# Fitting a nanobody to a bacterial P-II protein

The starting design is a 119-residue nanobody that lies across two helices of its target, a bacterial nitrogen regulatory protein of the P-II family.

Target: MKRKLLTVITEQALERQLVQCIKAAGAHGYTITEARGEGQRGVRNADFDQGANIRVEVVCEANVAQQISEELHRRYFRDFAMVLYLSDVEVLRPEKF

Starting design: QVKLQESGGGLVQPGESLTLSCAVSVRLSSGDIAGWYRQAPGKQREMVASIDDEGHAIYLDSVKGRFTVSRDNTKNTVKLQMNSLKPEDTAIYYCNADLIRRGNIDEYWGQGTQVTVSS

Modelled complex:
Amino acid sequence: MKRKLLTVITEQALERQLVQCIKAAGAHGYTITEARGEGQRGVRNADFDQGANIRVEVVCEANVAQQISEELHRRYFRDFAMVLYLSDVEVLRPEKF
Amino acid sequence: QVKLQESGGGLVQPGESLTLSCAVSVRLSSGDIAGWYRQAPGKQREMVASIDDEGHAIYLDSVKGRFTVSRDNTKNTVKLQMNSLKPEDTAIYYCNADLIRRGNIDEYWGQGTQVTVSS
Repeated sequence: MKRKLLTVITEQALERQLVQCIKAAGAHGYTITEARGEGQRGVRNADFDQGANIRVEVVCEANVAQQISEELHRRYFRDFAMVLYLSDVEVLRPEKF
Repeated sequence: QVKLQESGGGLVQPGESLTLSCAVSVRLSSGDIAGWYRQAPGKQREMVASIDDEGHAIYLDSVKGRFTVSRDNTKNTVKLQMNSLKPEDTAIYYCNADLIRRGNIDEYWGQGTQVTVSS
């Protein structure tokens, strides 16, 4: 069964806000891991290395992934370091996603 | 010091409506996020509705179509219109504001207002 994997790498300070956007879009679950890296936030420079970062992964349908991505971009991309990307995945137990 | 004060809670019958209001002691700026959370006894606090400075809202799936969040940045108020209330909506409702500055987010919470929908 084909699904999307939405990956968000951002500052730990946004964890609560990310989780709420994910839940509001109807995603069934998410995974959070610690992350370190370097890059620029959106239209403003940011230093990923200055604070704790997280990687949040959501396996979901394409429309759910799009809704989460649009909301996070609208709300947080201006002021926080954030990288979002989508991957195609094949899930072996699709009833969980 | 930022303070949030909720009002409008109470006891209602199923199917009735309530309007919650939250007075925010500071002007909410561009980029700030406001909203409503709820917590029923023995449950974790959950987001009910959240609204950005341009009026774009997101909602808990179980309240979509029944609840509407709005904010008035000139009056520094955030409102939650709750229609078609159900017993499962019974909870303490908290106003929330996330004040966002470059790389920083300050979270503020009210003390809560009880909403009880009789069963």

Numbering is sequential along each chain, with no antibody scheme applied. The nanobody's framework and CDR3 loop meet the helix carrying target Arg16, Gln17 and Gln20. CDR3 also reaches target Tyr76, Asp79 and Phe80, while CDR1 and CDR2 meet the helix carrying target Arg75.

All structures and binding effects here come from computer models rather than measurement. Each candidate is made from, and compared with, the best design so far, called the working design.

## CDR3 and its surroundings

Q: How do Asp98Pro and Asn104Ser rate as a change to binding?

A: Very harmful, by prediction. Binder Asp98 forms a salt bridge with target Arg16 and a hydrogen bond with Gln17, while binder Asn104 only grazes target Phe80. The candidate has no reliable pose. Proline removes the charge and constrains the backbone, though either edit could contribute.

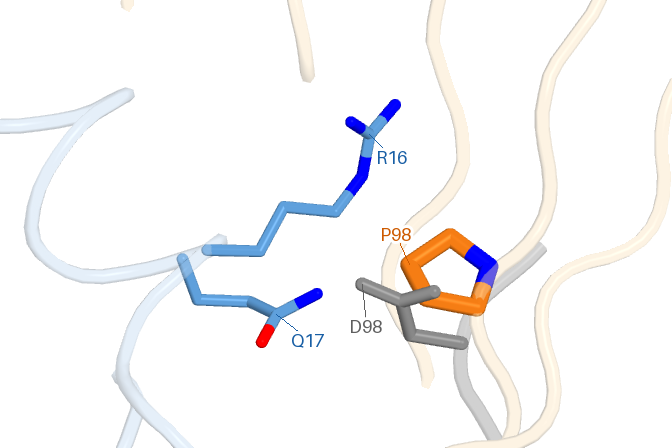
Asp98Pro beside target Arg16 and Gln17, with the old side chain gray, the new one orange and target residues blue. Each close-up shows one of several predicted models, with close polar atoms joined by dashes; some don't hold up in repeat predictions, and the text doesn't count them.

Q: Would I regret ordering Ile33Leu with Glu107Tyr?

A: Probably; predicted binding is far worse. Binder Ile33, in CDR1, rests against target Arg75. Binder Glu107 pairs with target Arg16 and hydrogen-bonds to Gln17. No dependable pose emerges. Uncharged tyrosine cannot keep the salt bridge, a plausible cause that this pair does not isolate.

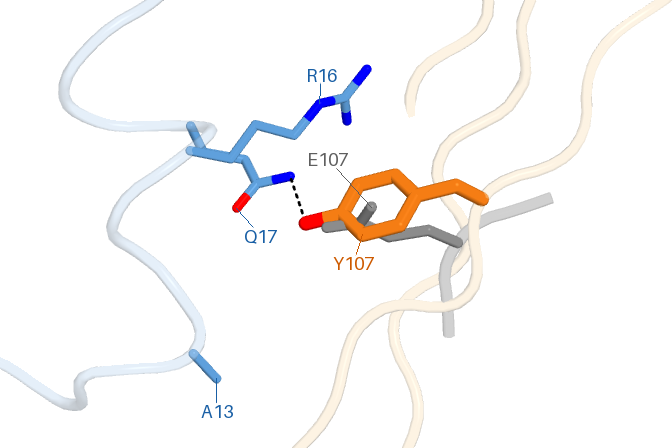
Glu107Tyr with target Ala13, Arg16 and Gln17.

Q: Is Asp98Ser predicted to bind more tightly, and so worth synthesizing?

A: No, it is predicted to bind worse. Serine makes no lasting target contact, giving up aspartate's bonds to target Arg16 and Gln17. Binder Tyr37 also shifts its hydrogen bond from target Arg16 to Gln20. An acid near that arginine appears useful.

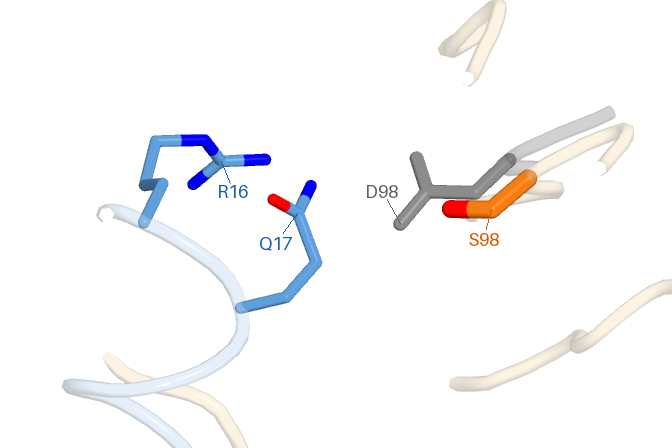
Asp98Ser with target Arg16 and Gln17.

Q: What does Ile100Phe do to predicted affinity?

A: It lowers predicted affinity. Binder Ile100 nestles against target Tyr76, Asp79 and Phe80, whereas phenylalanine keeps only Phe80. A compact, branched side chain seems to fit this patch better than a flat ring.

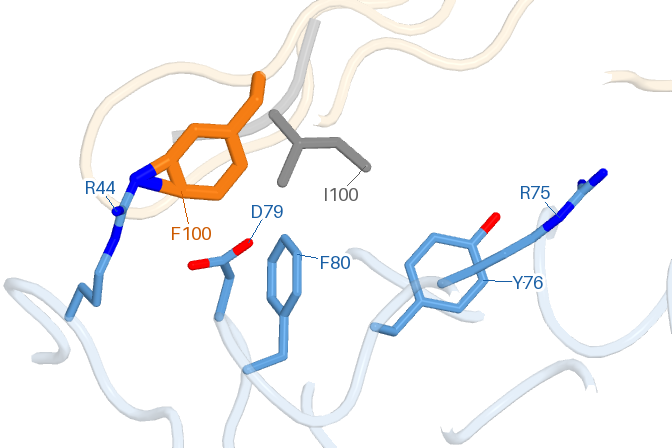
Ile100Phe with target Tyr76, Asp79 and Phe80.

## CDR2 and the helical face

Q: Ile58Trp: keep or toss?

A: Toss; modelled binding worsens sharply. Binder Ile58 sits between the two helices, touching target Cys21, Ala24, Glu71 and Arg75. With tryptophan the nanobody finds no convincing placement, perhaps because the double ring is too large for the space.

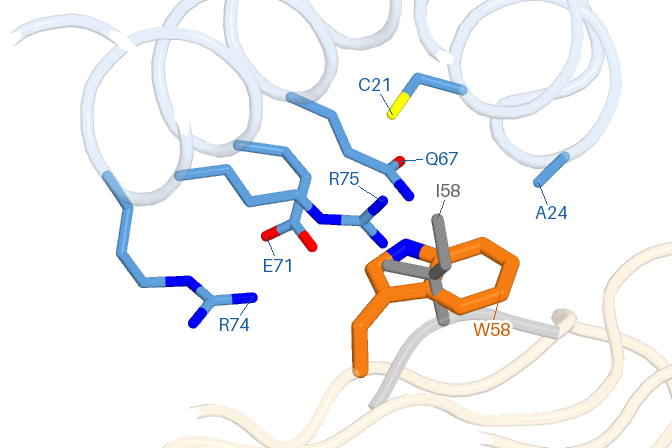
Ile58Trp among target Cys21, Ala24, Glu71 and Arg75.

Q: Are His56Arg and Asp98Glu expected to leave the target bound more firmly?

A: No, less firmly in the prediction. Binder His56 hydrogen-bonds to target Glu71 and leans on Arg74. Arginine loses that bond and puts a positive charge beside Arg74. In CDR3, the longer Glu98 touches target Gln17 and bonds to Tyr76, but loses the Arg16 salt bridge. Either edit could explain the decline.

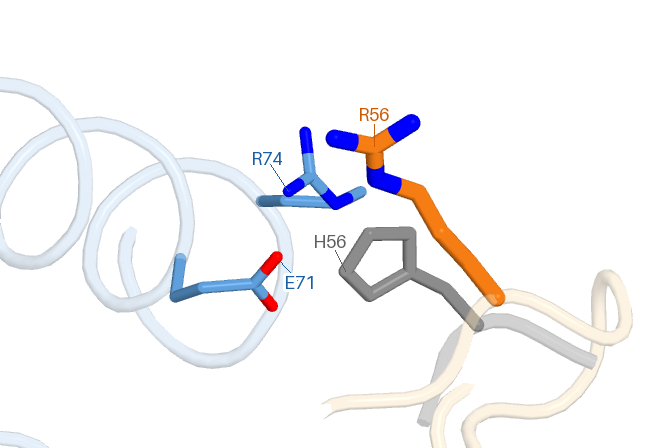
His56Arg with target Glu71 and Arg74.

## The tip and flank of CDR3

Q: How does Gly103Asn rate as a change to binding?

A: Neutral, by prediction. Asparagine preserves glycine's backbone hydrogen bond with target Asp79 and adds a hydrogen bond and packing with Glu11, while binder Ile105 slips off target Ala13. The extra bond brings no clear gain, and the working design is still the starting one.

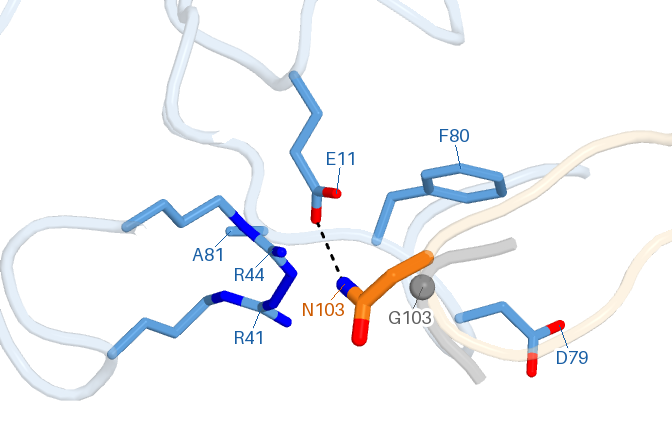
Gly103Asn with target Glu11, Asp79 and Phe80.

Q: Would I regret ordering Ile100Trp with Ile105Asn?

A: Probably; binding is expected to be much worse. Both binder isoleucines touch target Phe80, and Ile105 also covers target Ala13 and Gln17. One edit adds bulk and the other makes a nonpolar contact polar. The pose becomes uncertain, and the two effects cannot be separated.

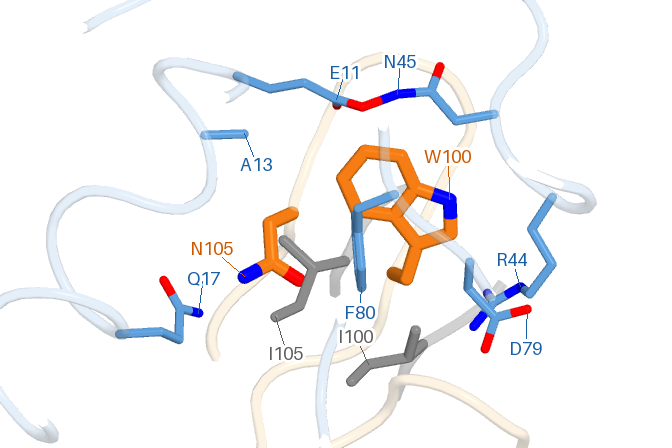
Ile100Trp and Ile105Asn with target Ala13, Gln17, Asp79 and Phe80.

Q: Is Arg102Lys with Gly103Ser predicted to bind more tightly, and so worth synthesizing?

A: Yes, predicted binding improves. Binder Arg102 lies near target Arg44, positive beside positive. Lysine, though also positive, avoids that encounter and brushes target Asp79. Ser103 retains the backbone bond to Asp79 and adds a hydrogen bond to target Glu11, while binder Ser30 gains one to target Arg78. Relief of repulsion may help, but the edits arrive together. Both enter the working design.

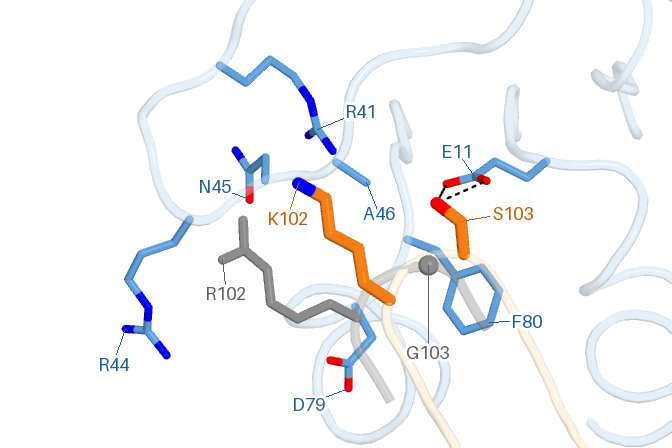
Arg102Lys and Gly103Ser with target Glu11, Arg44 and Asp79.

Q: What does Glu107Leu do to predicted affinity?

A: It lowers predicted affinity greatly, leaving no trustworthy pose. Leucine can supply neither the salt bridge to target Arg16 nor the hydrogen bond to Gln17. As a lone edit, it gives direct evidence that binder Glu107 matters.

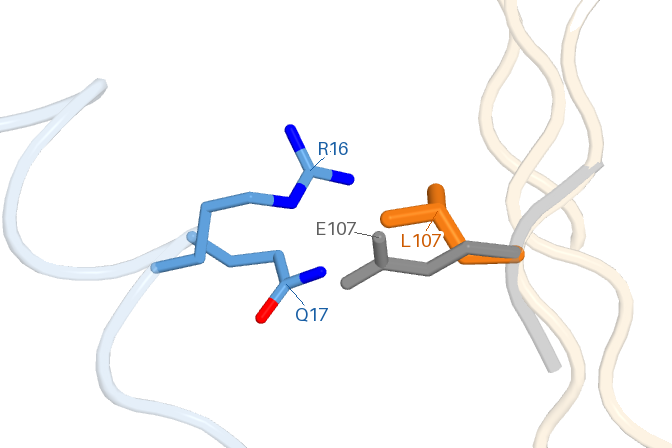
Glu107Leu, laid onto the earlier design's pose, with target Arg16 and Gln17.

Q: Ser103Asn: keep or toss?

A: Either; predicted binding is about the same, so Ser103 stays. Both side chains bond to target Glu11, and the backbone bond to Asp79 persists. Asparagine's added packing makes no evident difference. Since it performs like glycine earlier and like serine here, the paired gain probably owes more to binder Lys102.

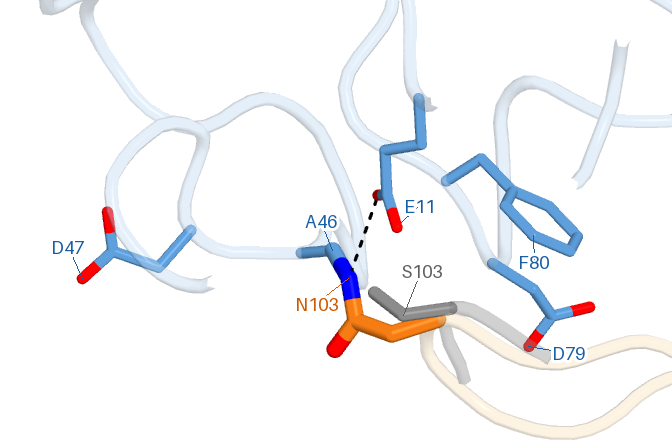
Ser103Asn with target Glu11, Asp79 and Phe80.

Q: Are Ile105Lys and Glu107Asp expected to leave the target bound more firmly?

A: No, far less firmly by prediction, and without a reliable pose. Lysine brings charge to where binder Ile105 lies against target Gln17 and Phe80. Aspartate keeps the charge of binder Glu107 but may be too short to reach target Arg16 and Gln17. Neither explanation is tested alone.

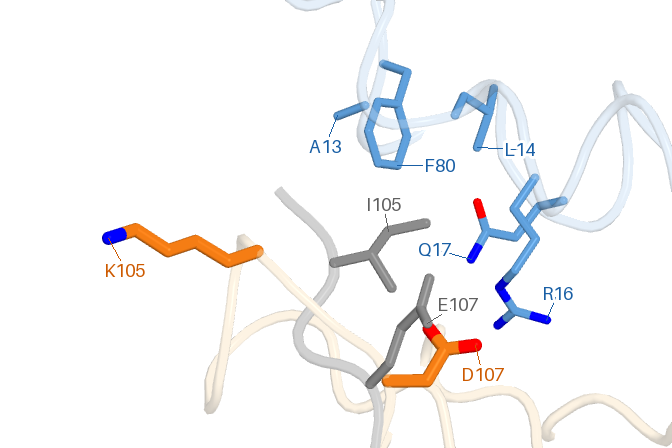
Ile105Lys and Glu107Asp, laid onto the earlier design's pose, with target Arg16, Gln17 and Phe80.

## CDR2 and the neighboring framework

Q: How does Ile58Phe rate as a change to binding?

A: Beneficial, as modelled. The ring keeps target Cys21 and Glu71, trading Ala24 and Arg75 for Ala25 and Gln67. Binder Met47 now settles against target Cys21 and Ala24, and binder Leu60 against Ala24. Binder Asp52 also leaves the like-charged target Glu71, although binder Ser50 loses its backbone bond to target Arg75. A single ring seems to fill a space that tryptophan overfills. Phe58 joins the working design.

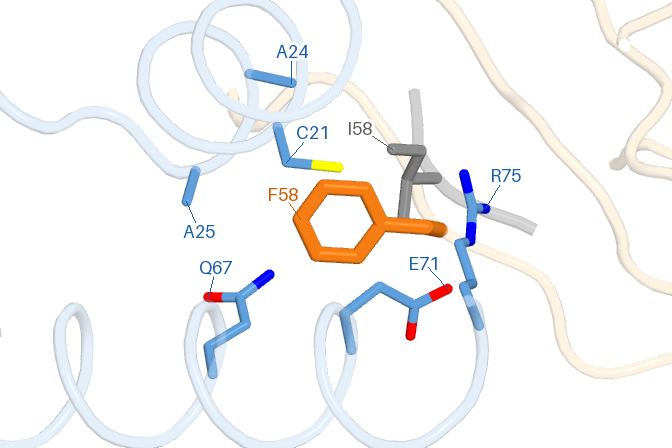
Ile58Phe among target Cys21, Ala25, Gln67 and Glu71.

Q: Would I regret ordering Ile51Pro?

A: Probably; modelled binding is far worse. Binder Ile51 only skims target Arg75, and proline only skims Gln20, yet the whole pose shifts. Binder Ser30 and Ile33 lose target Arg78 and Arg75 respectively, and binder Asp52 again approaches target Glu71. A new salt bridge from binder Asp53 to target Arg74 does not compensate. Proline may distort the backbone that positions CDR2.

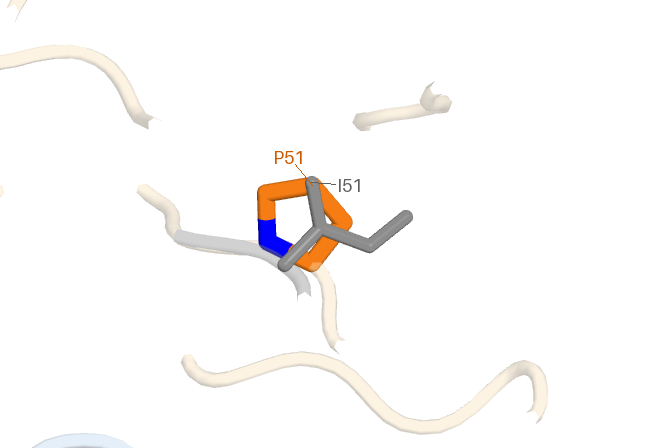
Ile51Pro, with the old binder laid onto the new pose and no target residue close enough to draw.

Q: Is Gly31Leu with Phe58Leu predicted to bind more tightly, and so worth synthesizing?

A: No, its computed binding is weaker. In CDR1, binder Gly31 grazes target Arg78, whereas leucine holds no contact, and neighboring Ser30 loses its bonds to that arginine. Binder Leu58 returns to isoleucine's old contacts, and binder Met47 leaves target Cys21. Both regions give something up, so neither edit alone takes the blame.

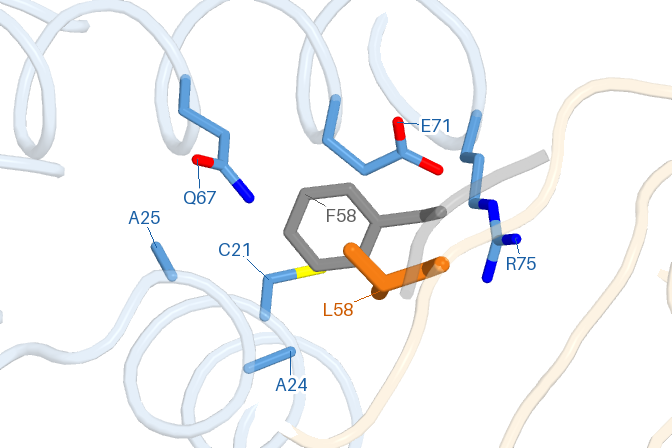
Phe58Leu among target Cys21, Ala24, Glu71 and Arg75.

Q: What does Ser50Thr do to predicted affinity?

A: It raises predicted affinity. In CDR2, threonine keeps serine's hydrogen bond to target Arg75. Elsewhere, binder Phe58 loses target Ala25, and binder Asp98 loses its bond to target Gln17. These contacts do not explain the gain, though the added methyl group might steady the side chain. Thr50 enters the working design.

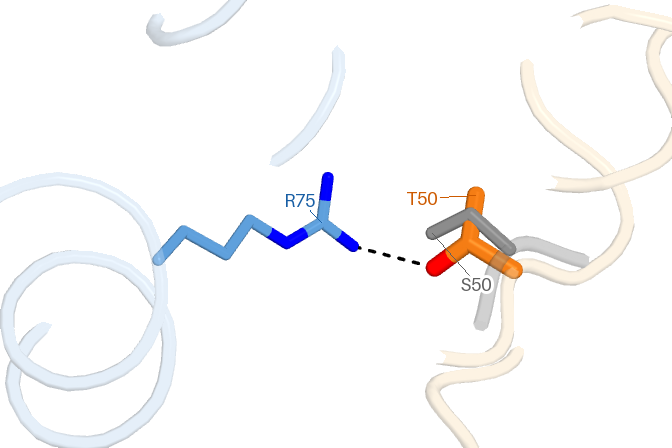
Ser50Thr with target Arg75.

## The whole interface

The best design carries Ser50Thr, Ile58Phe, Arg102Lys and Gly103Ser. Its modelled interface is confident, and it is predicted to bind far better than the start.

Final design: QVKLQESGGGLVQPGESLTLSCAVSVRLSSGDIAGWYRQAPGKQREMVATIDDEGHAFYLDSVKGRFTVSRDNTKNTVKLQMNSLKPEDTAIYYCNADLIRKSNIDEYWGQGTQVTVSS

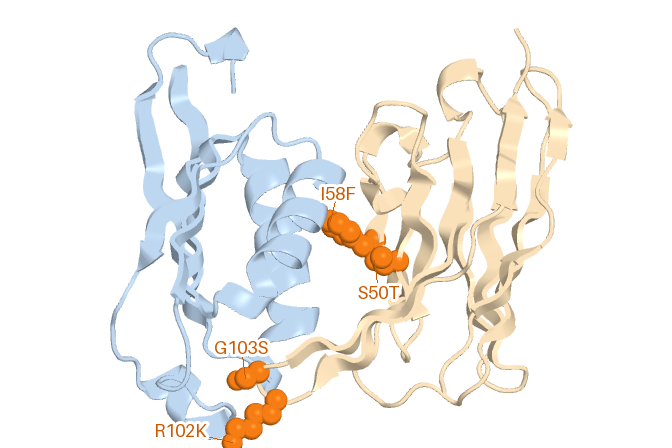
The final complex, with the target pale blue, the binder pale orange and side chains that differ from the start as orange spheres.

Opposite target Arg16 and Gln17, the predictions favor glutamate at binder position 107. Aspartate at 98 also outperforms the alternatives tried, though it has no steady contact in the final model. Around target Tyr76, Asp79 and Phe80, they favor isoleucine at binder 100 and 105, with 105 changed only in pairs. At the CDR3 tip, they favor lysine at 102 alongside serine or asparagine at 103, facing target Glu11.

Between the helices, the predictions favor phenylalanine at binder 58 against target Cys21, Gln67 and Glu71, with binder Met47 and Leu60 covering target Ala24. Threonine at binder 50 suits target Arg75. They argue against removing the acid at 107, tryptophan at 58, aromatic rings at 100 and proline at 51, and more tentatively against placing arginines beside target Arg44 or Arg74.